# A minibinder against an Acetobacteraceae acyl carrier protein

A proline near two phenylalanines marked the site on the target, an acyl carrier protein from Acetobacteraceae. All structures and shifts in binding described here came from computation, and none was checked by experiment.

Target sequence: MINVQQNIAALASSEDVVLNALRVAVMRKLGSAGRRAPAIEDSSNLLEVGVVDSQGLLDLILEVEEVCGLMFDPGRINFEDGVTLRALALAFA

Starting binder: SEVEKARRALKLLIEDFEERGMSKELIKIAKRGLKADEEKMYSYKKFLDEILKDMKYDPLPSEAGKKGYQTMKEYIKKKEEEEKQ

That proline, target P74, formed a nonpolar patch with F72, F79, L58, I61 and L62, bordered by polar S54 and Q55 and acidic D59, E65 and D73. The binder faced it mainly with helices 2 and 3. Each trial was made from, and compared with, the best design so far, called the working design.

Trial 1. F47Q replaced a ring on binder helix 3 that lay against target L58, I61, F72, P74 and F79. With this mutation, predicted affinity fell sharply, and F47 stayed. The variant could not be placed reliably on the target. A polar amide was probably a poor substitute for a ring in such oily surroundings.

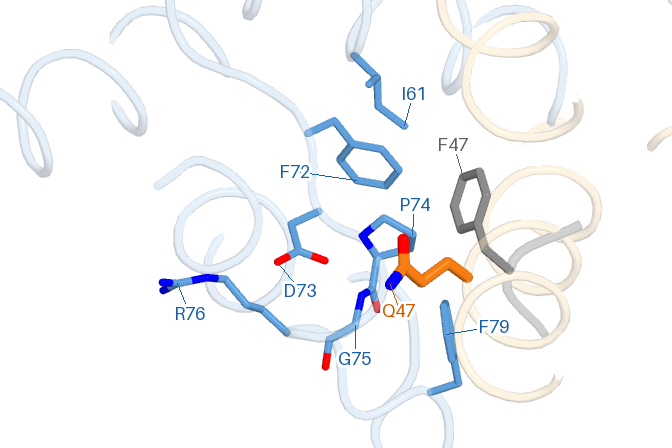
F47Q laid onto the earlier pose, with the old side chain gray, the new one orange and target residues, including I61, F72, P74 and F79, blue. Each close-up shows one of several predicted models, with close polar atoms joined by dashes; the discussion ignores those that don't recur across predictions.

Trial 2. K40M removed a helix 3 lysine that formed a salt bridge with target D73. The variant's affinity was estimated to be higher, and it became the working design. M40 rested on target P74 and binder I51 reached target F79, while binder F47 and D54 lost touch with target I61 and L47, respectively. Covering the proline may have been worth more than an ion pair competing with water.

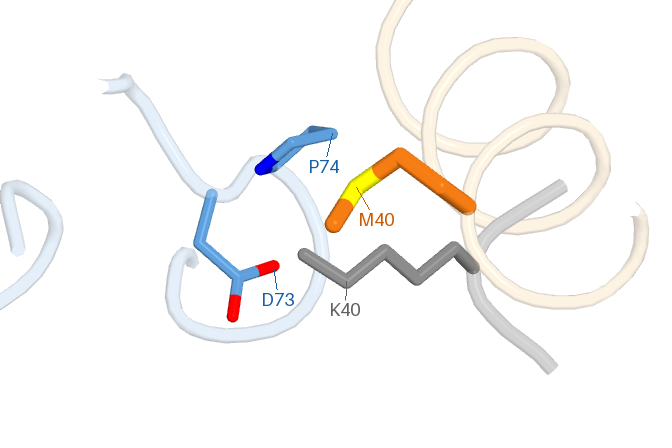
K40M beside target D73 and P74.

Trial 3. I29N changed a helix 2 isoleucine that leaned on target L62. Introduced into the binder, it severely compromised computed affinity and was dropped. N29 met target L58 instead, and binder E25 came against target D59. Likely costs were a polar amide among leucines and the crowding of two acids.

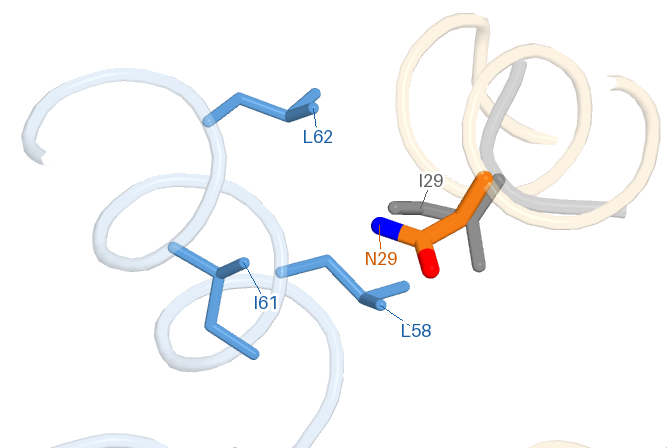
I29N with target L58, I61 and L62.

Trial 4. S43H enlarged a helix 3 serine that touched target P74. Under this mutation, modelled affinity moved upward, and H43 joined the working design. The histidine spanned target P74 and G75. Binder F47 regained target I61 and binder D54 hydrogen-bonded to the target S54 backbone, though binder I51 left target F79. Either the wider coverage or the reseating of helix 3 could have helped.

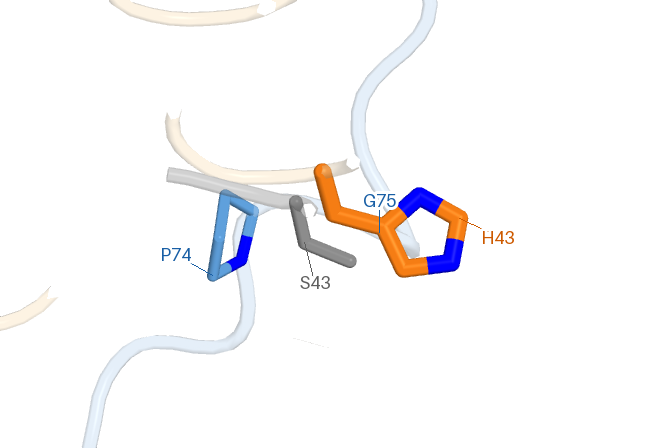
S43H next to target P74 and G75.

Trial 5. F47Y added a hydroxyl to the binder ring seated among target L58, I61, F72, P74 and F79. The variant was predicted to be less able to bind and was set aside. Tyrosine kept the same partners, so the contacts did not explain the loss. Partly burying the hydroxyl may have been costly.

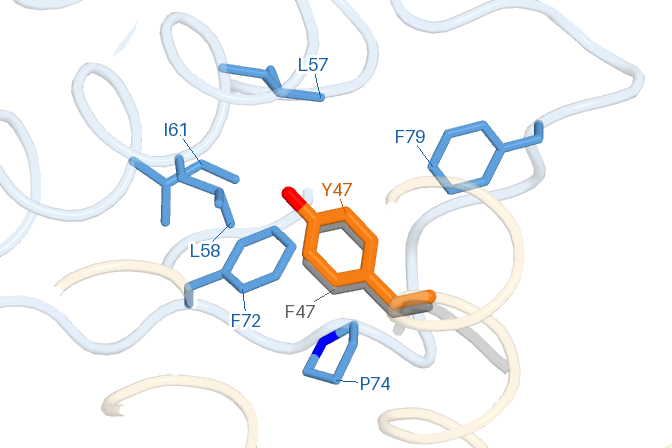
F47Y among target L57, L58, I61, F72, P74 and F79.

Trial 6. Y44F took the hydroxyl from a helix 3 tyrosine lying against target P74. With the binder so modified, computed affinity fell, and Y44 was retained. F44 still touched P74, leaving no evident cause. Y44 had hydrogen-bonded to the target F72 backbone in the starting design, which hinted at a polar role, but that bond was not seen in the working design.

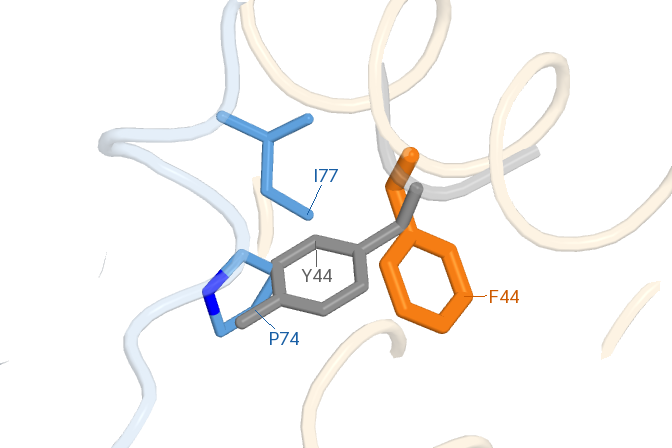
Y44F near target P74 and I77, with the old binder laid onto the new pose.

Trial 7. L26V/M40R/F47N altered binder L26, on helix 2 against target L58, along with M40 over target P74 and F47 in the nonpolar patch. Affinity was estimated to be far lower than that of the working design, and the set was discarded. No dependable binding arrangement emerged. F47N was the natural suspect, given the earlier amide at that position, but its effect was not isolated.

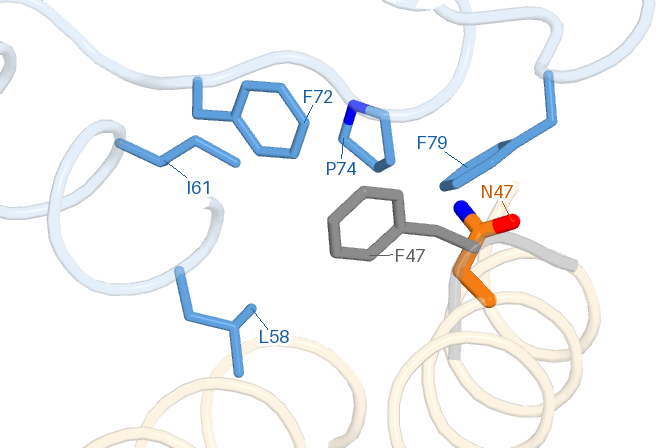
F47N laid onto the earlier pose, with target L58, I61, F72, P74 and F79.

Trial 8. R20Q/H43A/K45M shortened the binder histidine covering target P74 and G75, and changed residues on helices 1 and 3 that had no lasting contact with the target. Together, the mutations improved predicted affinity, and all were carried forward. A43 touched only P74, while Q20 and M45 stayed out of the interface. The G75 contact thus seemed dispensable. Alanine and methionine may have steadied helix 3, but no single mutation could be credited.

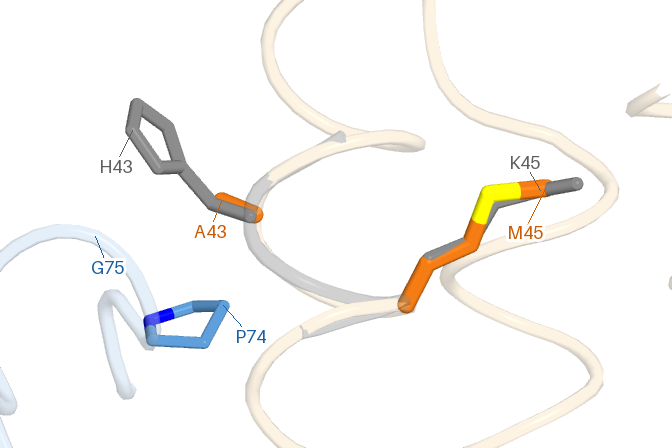
H43A/K45M with target P74 and G75.

Trial 9. S23Y/M40R/M55S replaced a binder loop serine hydrogen-bonded to target Q55, the methionine on target P74, and a helix 3 methionine against target S54 and Q55. Under these mutations, expected affinity moved downward, and none was kept. Y23 found no stable partner and S55 only grazed the target, although R40 paired with target D73 and the binder I51 backbone hydrogen-bonded to target S54. The new polar links apparently did not repay the lost packing and Q55 bond.

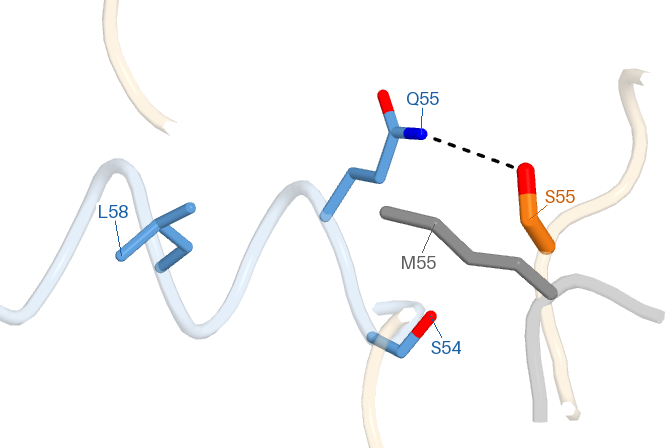
M55S beside target S54, Q55 and L58.

Trial 10. R32D reversed the charge of a helix 2 arginine salt-bridged to target E65. The variant was predicted to be far less able to bind, so R32 remained. D32 made no persistent contact. Binder M55 lost target Q55, while binder M40 and F47 picked up target D73 and L57, respectively. The broken bridge and a new negative charge facing an acidic surface probably accounted for the drop.

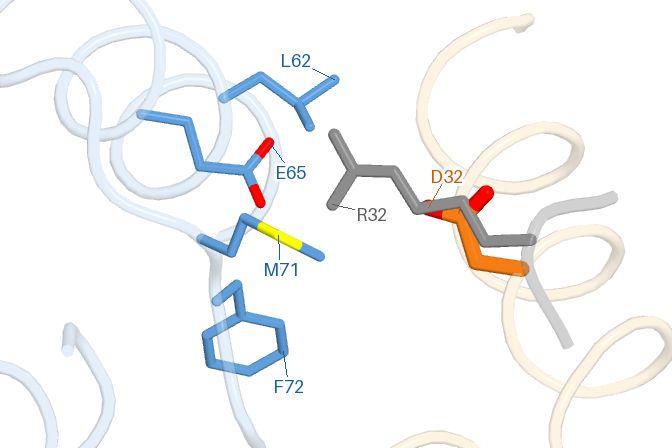
R32D with target L62, E65, M71 and F72.

Trial 11. L26V alone trimmed the helix 2 leucine that touched target L58. Through this change, modelled affinity held about steady, and the working design kept L26. Valine still reached L58, which binder E25 now also touched. The position seemed to tolerate a smaller nonpolar side chain.

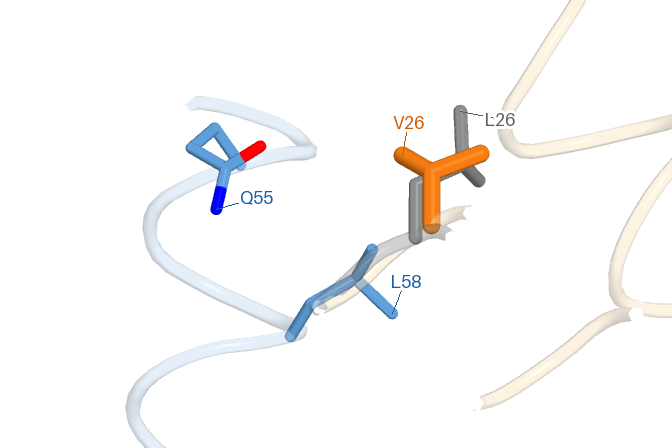
L26V near target Q55 and L58.

Trial 12. D54T replaced a helix 3 aspartate that sat against target S54 and hydrogen-bonded to it. Affinity was estimated to be close to that of the working design, which went unchanged. Threonine kept the touch without the hydrogen bond, suggesting that the bond added little net benefit.

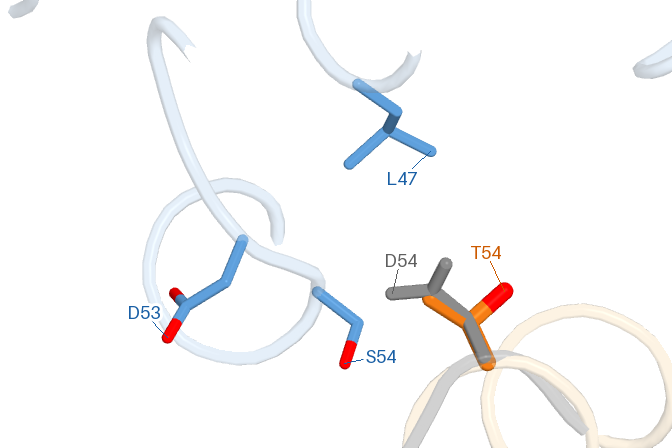
D54T with target L47, D53 and S54.

Trial 13. F47H put an imidazole in place of the binder phenyl ring contacting target L58, I61, F72, P74 and F79. Once introduced, it greatly compromised predicted affinity and was rejected. The variant's position on the target was uncertain. A flat ring was apparently not enough when it was smaller and more polar.

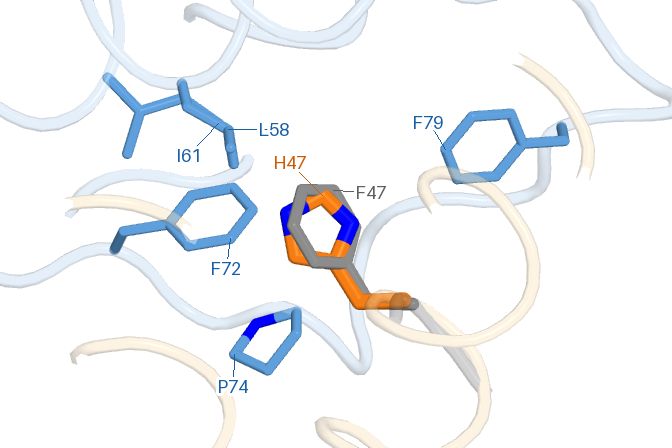
F47H laid onto the earlier pose, amid target L58, I61, F72, P74 and F79.

Trial 14. E25A/M40R/Y44I changed binder M40 and Y44, both on target P74, and a helix 2 glutamate that hydrogen-bonded to target Q55, touched L62 and lay near the like-charged D59. Under this set, computed affinity moved downward, and it was not adopted. A25 met target L58 and L62, R40 had no steady partner, and I44 scarcely reached P74. Binder S23, A43 and F47 lost target Q55, P74 and I61, respectively. Uncovering the proline may have outweighed any relief of repulsion, though the effects could not be separated.

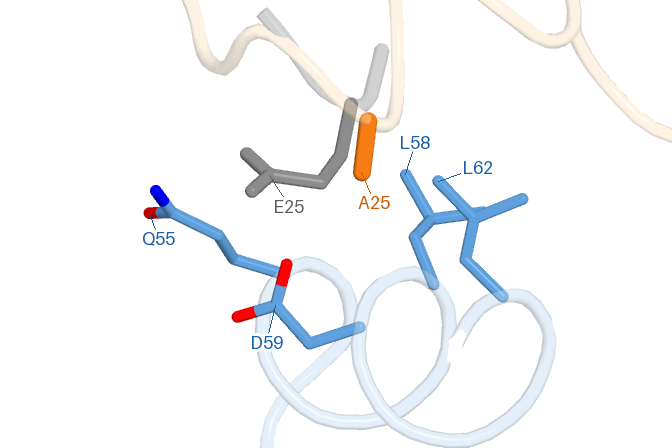
E25A beside target Q55, L58, D59 and L62.

Trial 15. Y44M exchanged the binder ring on target P74 for a flexible chain. The variant was expected to be much less able to bind and was dropped. M44 still touched P74, but binder I51 and M55 lost target L58 and Q55, respectively, even as the I51 backbone gained a hydrogen bond to target S54. Tyrosine may have helped to seat the rest of helix 3.

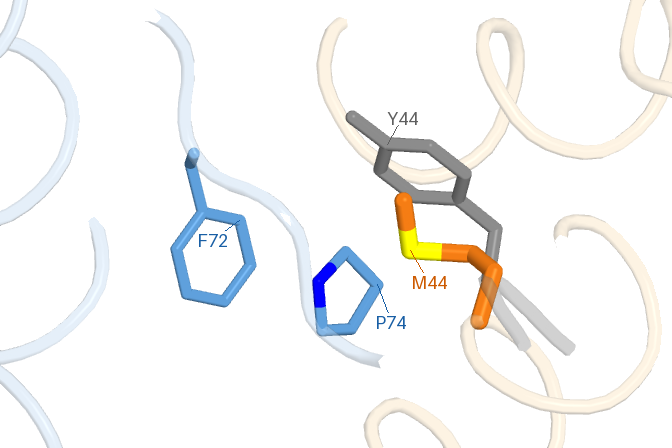
Y44M with target F72 and P74.

Trial 16. Y44F again removed the hydroxyl from the tyrosine on target P74, now in a binder carrying R20Q/H43A/K45M. Predicted affinity fell, this time steeply, and Y44 stayed. F44 held on to P74, but binder M40 slid from that proline to target D73, and binder I51 and M55 again lost target L58 and Q55. The repeated loss suggested that the hydroxyl mattered, although the contacts did not show how.

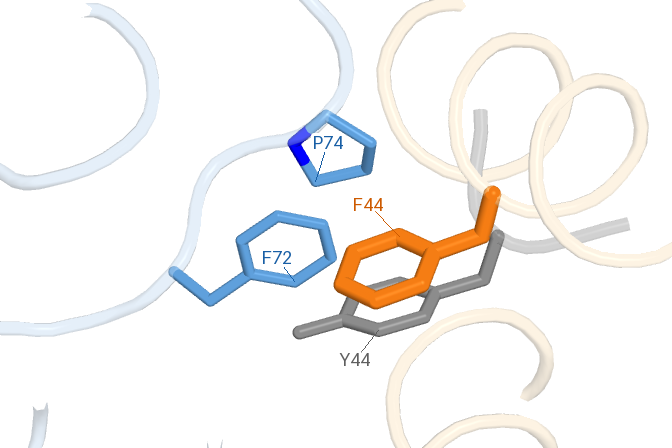
Y44F next to target F72 and P74.

Trial 17. F47M substituted a flexible nonpolar chain for the binder ring among target L58, I61, F72, P74 and F79. Affinity was estimated to be lower than that of the working design, and F47 was kept. M47 retained F72, P74 and F79 but missed L58 and I61, while binder I29 picked up target L58. Methionine seemed to have suitable chemistry but too little breadth to span the patch.

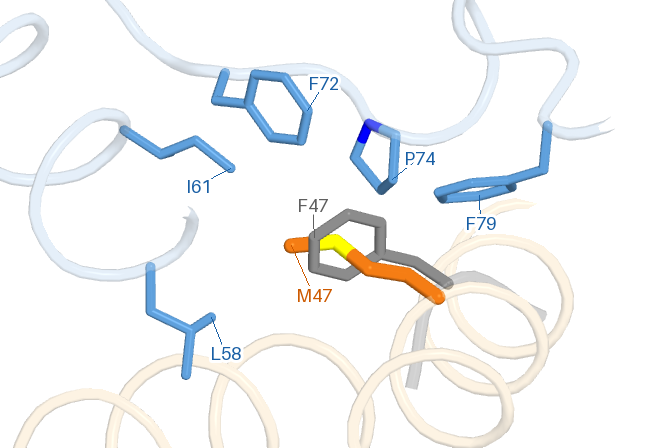
F47M among target L58, I61, F72, P74 and F79.

The best design came from trial 8 and differed from the start by R20Q/K40M/S43A/K45M. It was predicted to bind far better than the starting binder, with a confidently modelled interface.

Final binder: SEVEKARRALKLLIEDFEEQGMSKELIKIAKRGLKADEEMMYAYMKFLDEILKDMKYDPLPSEAGKKGYQTMKEYIKKKEEEEKQ

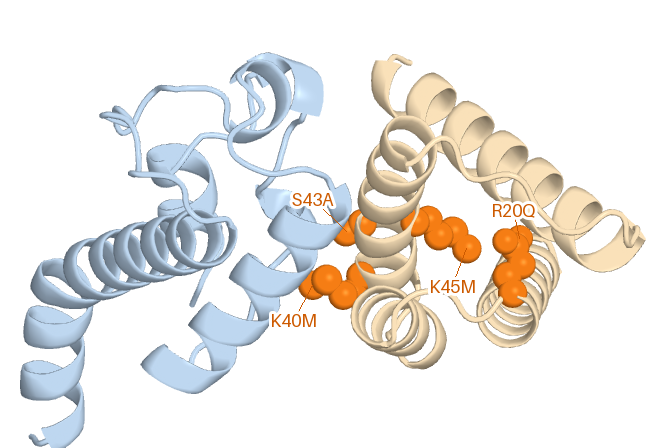
The final complex, with the target pale blue, the binder pale orange and the side chains that differ from the start as orange spheres.

Against this target, the predictions favored phenylalanine at binder position 47, spanning target L58, I61, F72, P74 and F79. Around target P74 they favored tyrosine at binder position 44 and methionine at 40. At 43, histidine improved on serine, and alanine served in the best combination. On helix 2, they favored nonpolar I29 against target L62 and positive R32 opposite target E65, while binder positions 26 and 54 tolerated valine and threonine, respectively. The changes to avoid were polar or slimmer side chains at 47, replacement of Y44 even by phenylalanine, an amide at 29 and an acid at 32. Arginine at 40 appeared only in disfavored combinations and was never tested alone.